The target is cytochrome C from Campylobacterales.

Target sequence: MTVVTPDGETLYKVCASCHGQKAEKEALGKSQVIAGWDKERIITAMNGYKDGTYGGIMKNIMKPQVETKTDEEIEILATYISNIK

Starting binder: GPLGPASREQARAVFEMFAEMARSARRDGELVIARQGLRTYRKFRRDPDLAEYVALPRVRRLVRELRRLRRRLQ

Here is the predicted structure of the unmutated complex.
């Protein structure tokens, strides 16, 4: 049986709890709004949280959300977010 | 102690994260959100630098709610 990687919409459901359905919110009132970010900026941020190089209050919030995601999942998610109208 | 100004701000952010995850899992009926909240809790518990934030009674209540939601939604 082939493992099916979830699509971007499915992967984004967890993110939407804080970032909003259209990535329009400051997460917990503390993050930058990520709507409008291009794919590479999102990938860079997710990898920065994943490897612990991004700091601040959001480090401990965001790292658990991204650290188990594969490079493929990060690319799928970043593509999805960057294409949100 | 360990709850100086920076630690208090971090504790508030951790509480707000779990509160938002519990609210969203309940509102949207999304198992994946409840599962992610519980995975996040386990990671915090096991990290000596982060365990204090999830030992707080208000966070533990939210984790119990996430467990209940996971059971209901799966």
């Amino acid at each position: 049986m082939t493992v099916v990687t979830p699509d971007g919409e499915t992967l984004y459901k967890v993110c939407a709890s804080c970032h909003g359905q259209k990535a329009e919110k400051e997460a917990l009132g503390k993050s930058q709004v990520i709507a409008g970010w291009d794919k590479e900026r999102i990938i860079t941020a997710m990898n920065g949280y994943k490897d612990g190089t991004y700091g601040g209050i959001m480090k401990n919030i965001m790292k658990p959300q991204v650290e188990t995601k594969t490079d493929e999942e990060i690319e799928i998610l970043a593509t999805y977010i960057s294409n949100i109208k | 102690g360990p709850l100086g100004p920076a630690s208090r701000e971090q504790a508030r952010a951790v509480f707000e994260m779990f509160a938002e995850m519990a609210r969203s899992a309940r509102r949207d009926g999304e198992l994946v959100i409840a599962r992610q909240g519980l995975r996040t809790y386990r990671k915090f518990r096991r990290d000596p630098d982060l365990a204090e934030y999830v030992a707080l009674p208000r966070v533990r209540r939210l984790v119990r709610e996430l467990r209940r939601l996971r059971r209901r939604l799966q």

Every structure and outcome here is a computed prediction, and none has been tested by experiment.

## Candidate 1: positions 30 and 32

Binder loop residue E30 forms a salt bridge with target K13, and V32, in helix 2, rests on target V14. What does E30D+V32L do?

Result: The calculation strongly disfavors it and finds no reliable binding arrangement. Either the shorter acid or the differently branched leucine could be responsible. The starting design remains the running best.

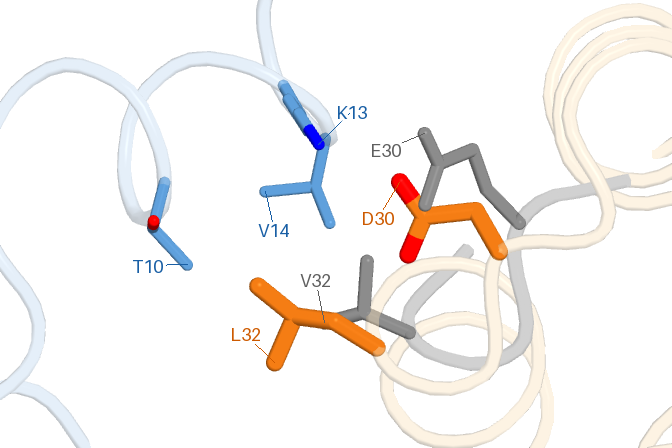
E30D+V32L near target T10, K13 and V14, with old side chains gray, new ones orange and target residues blue. Each close-up shows one of several predicted models, with close polar atoms joined by dashes; the discussion ignores those that don't recur across predictions.

## Candidate 2: positions 9 and 30

In binder helix 1, E9 lies against target I57. What happens with E9Q+E30D, which neutralizes it and shortens the partner of target K13?

Result: This pair is expected to hurt badly, and the binder's placement becomes uncertain. E30D is common to both candidates so far, which makes it a suspect.

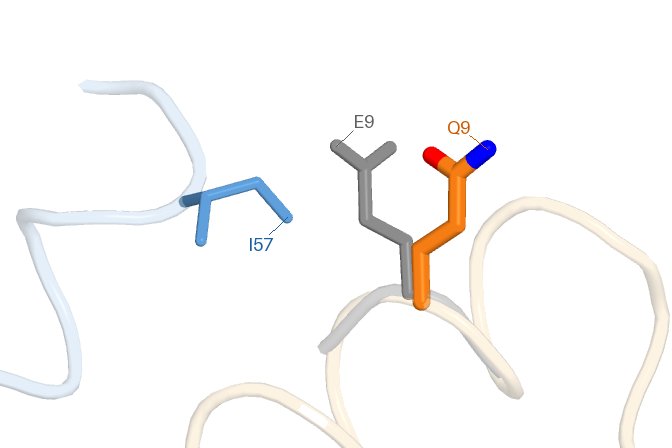
E9Q beside target I57, overlaid on the earlier design's pose.

## Candidate 3: positions 9 and 10

Binder E9 and Q10 both touch target I57, and Q10 hydrogen-bonds to target N60. How does E9R+Q10R fare?

Result: It is heavily disfavored, with no dependable model of the complex. Added positive charge may be unwelcome near target K30.

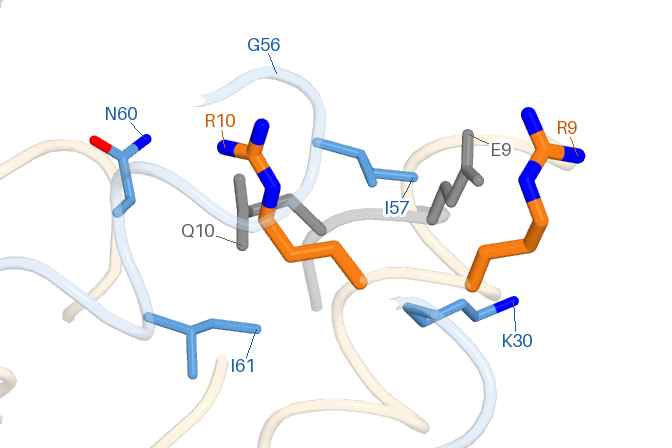
E9R+Q10R with target K30, G56, I57, N60 and I61.

## Candidate 4: positions 20 and 44

Binder E20 meets target C18, while F44, in helix 2, covers target N60 and P64. What comes of the smaller side chains in E20D+F44L?

Result: They are expected to hurt. D20 only grazes target S17, C18 and L28, and L44 only brushes N60. Both probably fall short of the surface their predecessors reached.

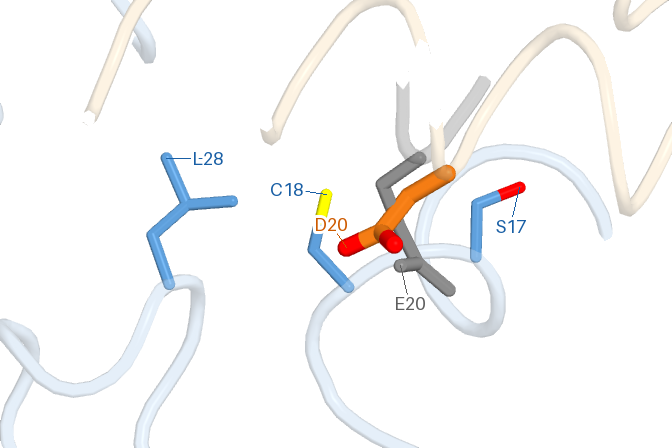
E20D with target S17, C18 and L28.

## Candidate 5: positions 20 and 50

E20H+L50Q replaces the binder's contact with target C18 and the helix 3 leucine resting on target N60. Which way does it go?

Result: The calculation disfavors it sharply and cannot place the binder with confidence. A polar glutamine may spoil the leucine's packing, though the histidine could equally be at fault.

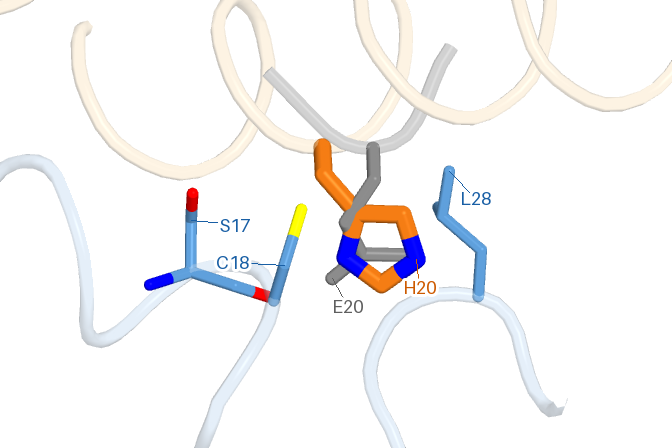
E20H with target S17, C18 and L28.

## Candidate 6: positions 24 and 32

Binder S24, in helix 1, touches target S17, and V32 touches target V14. What does adding a methyl group to each, S24T+V32I, bring?

Result: The pair is favored and becomes the running best. T24 hydrogen-bonds to target S17, and I32 spreads over target T10, K13 and V14, although binder E20 leaves C18. Modest growth seems to fill spare room while preserving each residue's chemistry.

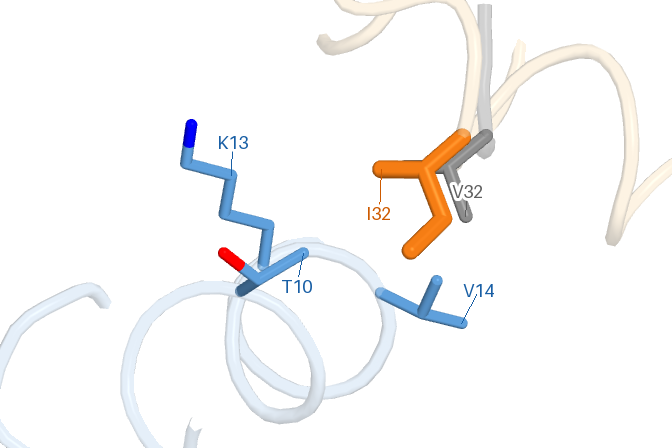
V32I with target T10, K13 and V14.

## Candidate 7: positions 9 and 10

Binder E9 leans on target I57, while Q10 now hydrogen-bonds to both the I57 backbone and N60. What about E9S+Q10E?

Result: It is expected to hurt considerably. S9 hardly reaches the target, E10 keeps the N60 bond but loses the backbone one, and binder A13 slips off target I61. Serine is probably too short, and glutamate lacks glutamine's hydrogen-bond donor.

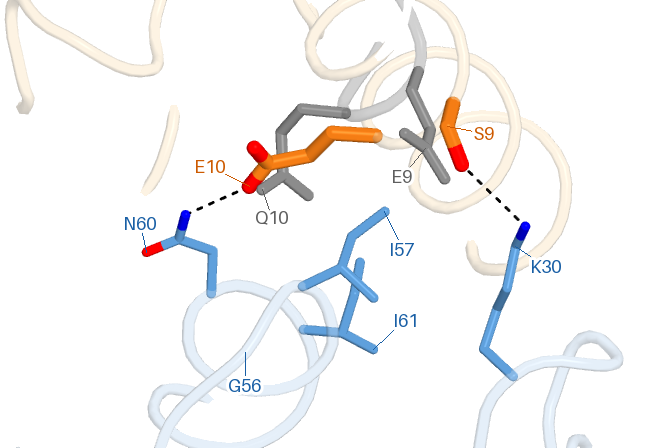
E9S+Q10E with target K30, G56, I57, N60 and I61.

## Candidate 8: positions 17 and 21

In binder helix 1, M17 sits on target I61, and M21 skims target V14, S17 and Q65. How do the aromatic rings of M17F+M21W fare?

Result: They are strongly disfavored, and no trustworthy complex emerges. Crowding is plausible, especially from tryptophan, but neither mutation is tested alone.

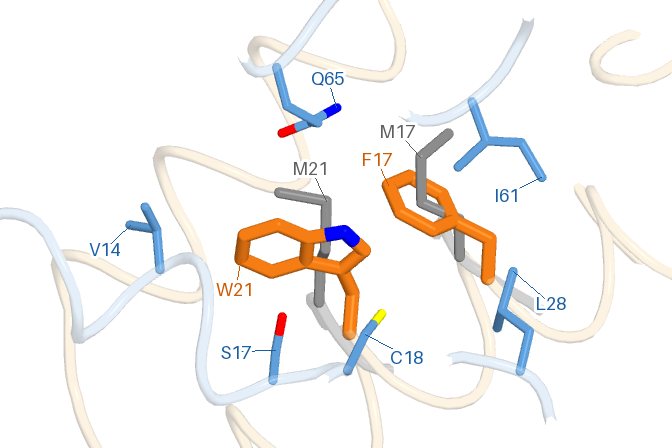
M17F+M21W with target V14, S17, C18, L28, I61 and Q65.

## Candidate 9: positions 24 and 43

Binder T24 hydrogen-bonds to target S17, and K43, in helix 2, touches target P64 and pairs with E67. What follows from making both nonpolar with T24F+K43M?

Result: A large setback is expected, with the binding arrangement unresolved. Neither polar interaction can survive, and phenylalanine may also be too bulky beside target S17.

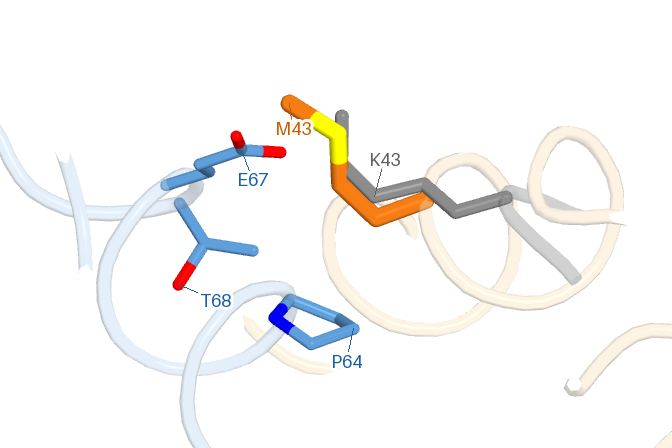
K43M with target P64, E67 and T68.

## Candidate 10: positions 13 and 21

Binder A13 lies against target I61, while M21 lightly contacts target V14, S17 and Q65. What is the effect of A13Q+M21R?

Result: The calculation comes down heavily against it and settles on no reliable placement. Long polar side chains may be hard to accommodate beside these partly hydrophobic surfaces.

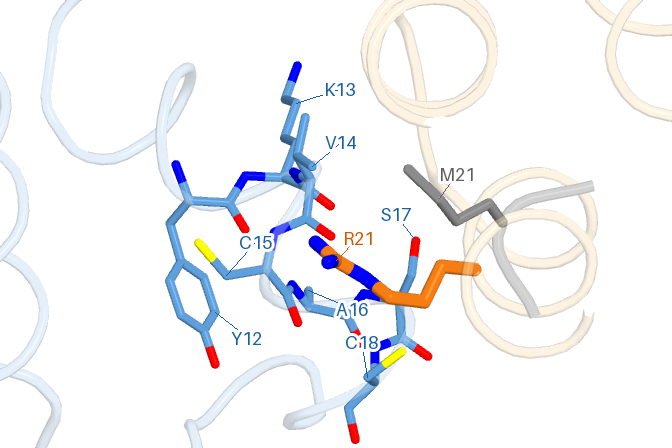
M21R overlaid on the earlier design's pose, with target Y12, K13, V14, C15, A16, S17 and C18.

## Candidate 11: positions 13 and 14

Binder A13 contacts target I61, which binder V14 only just reaches. Does A13T+V14I help or hurt?

Result: It is expected to help, and is carried forward as the running best. T13 fits against target K30, I57 and I61, while I14 stays marginal. Binder E16 gains a salt bridge with target K30, though Q10 loses its backbone bond. Threonine's wider coverage is the likeliest explanation, but the two mutations are not separated.

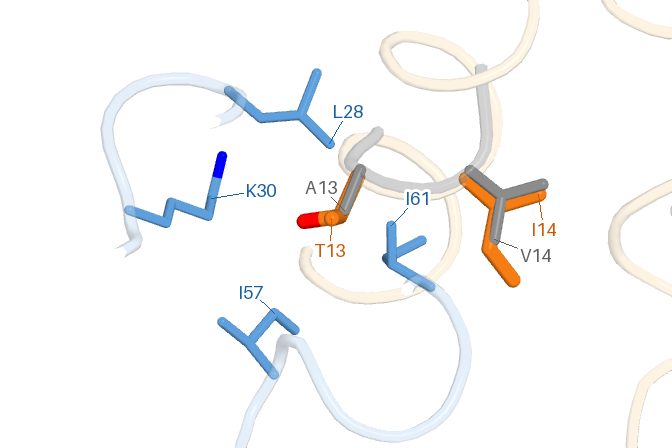
A13T+V14I with target L28, K30, I57 and I61.

## Candidate 12: positions 30 and 33

Binder E30 pairs with target K13, and I33, in helix 2, presses on the same lysine. Where does E30D+I33F lead?

Result: It is strongly disfavored. D30 keeps the salt bridge but no longer lies along the lysine, and F33 touches target K13 and V14. Binder T24 loses its bond to target S17, so the ring or the shorter acid may shift the local fit, despite new hydrogen bonds elsewhere.

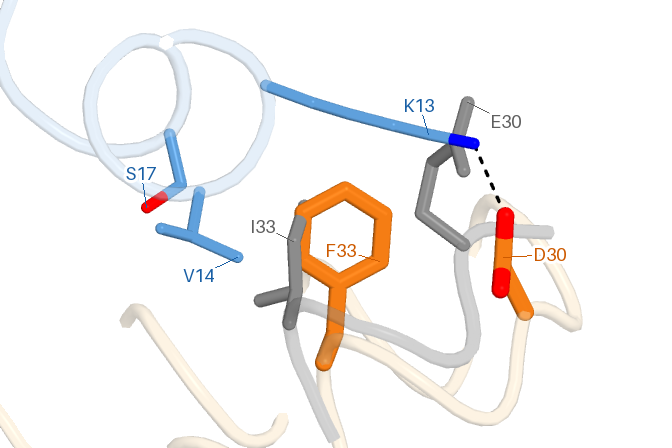
E30D+I33F with target K13, V14 and S17.

## Candidate 13: positions 14 and 33

Binder I14 grazes target I61, and I33 rests on target K13. What if I14V+I33V trims both?

Result: The trimming is expected to hurt greatly. V33 scarcely meets the target, and binder I32 loses target K13. Since position 14 is marginal with either residue, thinner packing at 33 is the likelier cause.

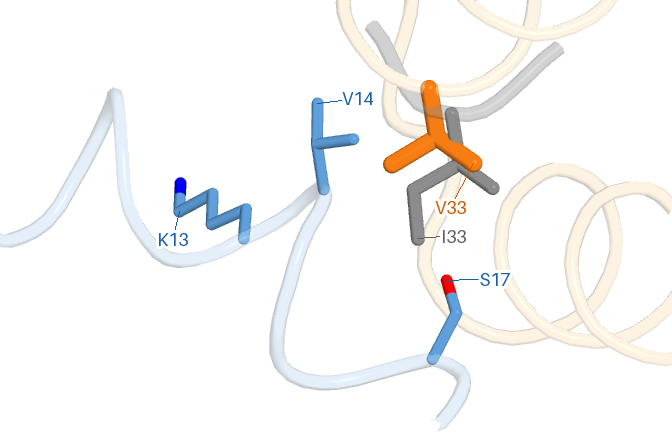
I33V with target K13, V14 and S17.

## Candidate 14: positions 9 and 50

Binder E9 touches target I57, and L50 touches target N60. How does the conservative pair E9Q+L50I compare?

Result: It is disfavored by a wide margin. Both new residues keep their partners, although binder Q10 and T13 come away from target I57. The contacts do not clearly explain so large a drop.

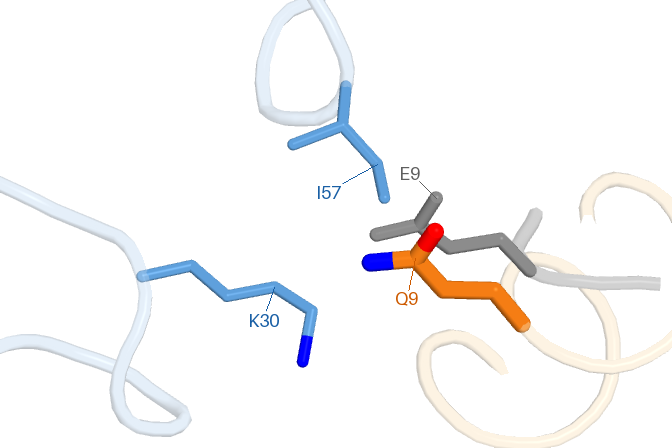
E9Q with target K30 and I57.

## Candidate 15: positions 30 and 52

E30S+E52A removes the binder's salt bridge to target K13 and a helix 3 acid with no lasting target contact. What is the outcome?

Result: The calculation strongly disfavors it. Neither new residue holds the target, binder I32 leaves target K13, and T24 loses its bond to target S17. Loss of the E30 anchor is the probable cause, though an indirect effect of E52A remains possible.

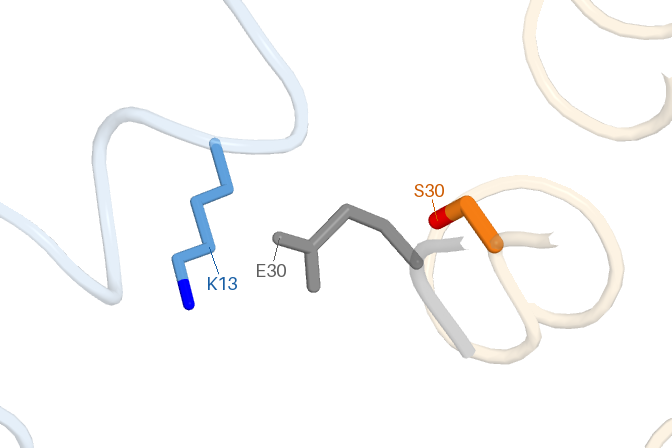
E30S with target K13.

## Candidate 16: positions 10 and 20

Binder Q10 touches target I57 and hydrogen-bonds to N60, while E20 now rests on target L28. What does Q10F+E20K do?

Result: It is expected to do substantial harm. F10 moves onto target I61, and K20 touches C18 and L28. The N60 bond disappears, as do the salt bridge from binder E16 and the I57 contacts of E9 and T13. Helix 1 seems to shift, and its new packing does not compensate.

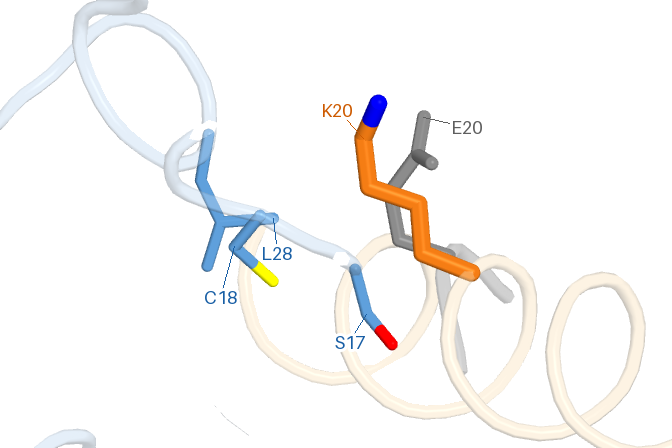
E20K with target S17, C18 and L28.

## Candidate 17: positions 30 and 32

Binder E30 and I32 both contact target K13, and I32 also covers target V14. How does E30D+I32L fare in this background?

Result: It is heavily disfavored, leaving no credible binding arrangement. This echoes candidate 1 and again cannot separate aspartate from leucine.

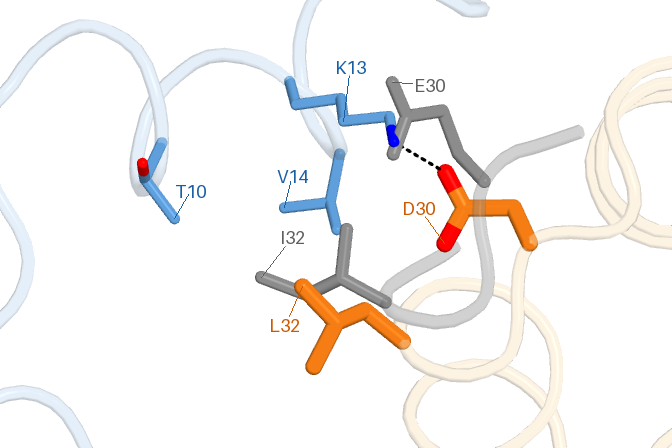
E30D+I32L with target T10, K13 and V14.

## Candidate 18: positions 17 and 43

Binder M17 rests on target I61, and K43 forms a salt bridge with target E67. What happens with M17Y+K43Y?

Result: The calculation favors it, making it the running best. Y17 keeps target I61 and hydrogen-bonds to Q65. Y43 gives up the salt bridge and lies across target K63, P64 and E67, while binder F44 gains I61. Tyrosine probably suits this mixed surface by combining a broad ring with a polar tip. Neither the rings nor the lost salt bridge cause a net penalty here, which casts more suspicion on M21W and T24F in candidates 8 and 9.

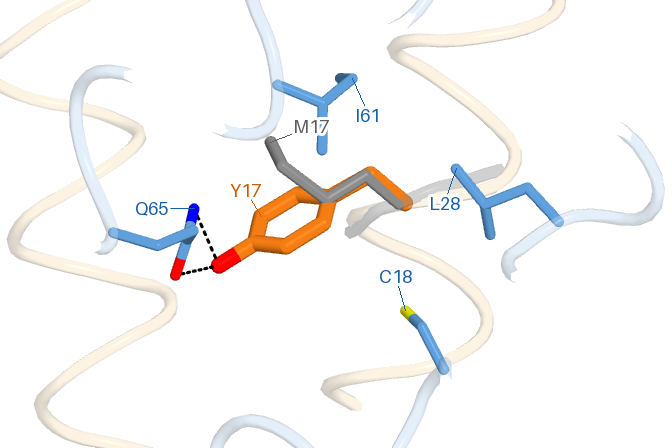
M17Y with target C18, L28, I61 and Q65.

## What the target wants

The best design overall is candidate 18, carrying A13T+V14I+M17Y+S24T+V32I+K43Y. It is strongly favored over the start, and its interface is predicted with confidence.

Final binder: GPLGPASREQARTIFEYFAEMARTARRDGELIIARQGLRTYRYFRRDPDLAEYVALPRVRRLVRELRRLRRRLQ

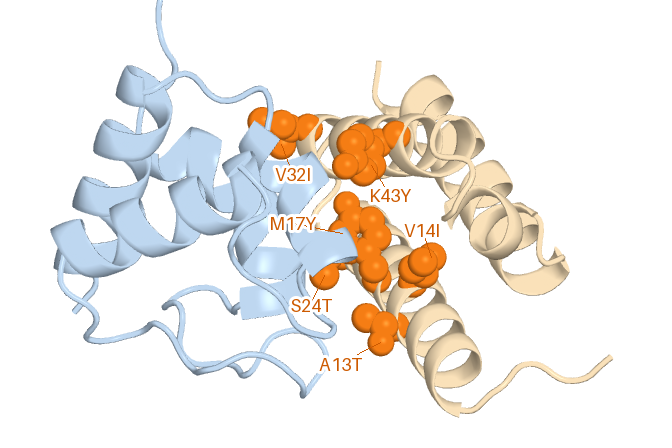
The final complex, with the target pale blue, the binder pale orange and side chains that differ from the start as orange spheres.

Around target I57, N60 and I61, the predictions favor binder Q10 as a hydrogen-bonding amide, a compact threonine at 13, and F44 and L50 for packing. They favor tyrosines at 17 and 43 against the stretch from target I61 to E67, with binder Q36 and T40 also bonding to Q65.

Around target K13, V14 and S17, they favor isoleucines at binder 32 and 33 and a small hydroxyl-bearing threonine at 24. Glutamates suit the target's lysines, with binder E9 and E16 facing K30 and binder E30 facing K13.

The predictions argue against replacing binder E9, Q10, E20 or E30, shrinking I33 or F44, and placing very bulky residues at 21 or 24. Because mutations always come in pairs, these preferences are inferences about individual positions. The favored pattern is added packing that preserves the glutamates and offers hydrogen bonds to the target's polar side chains.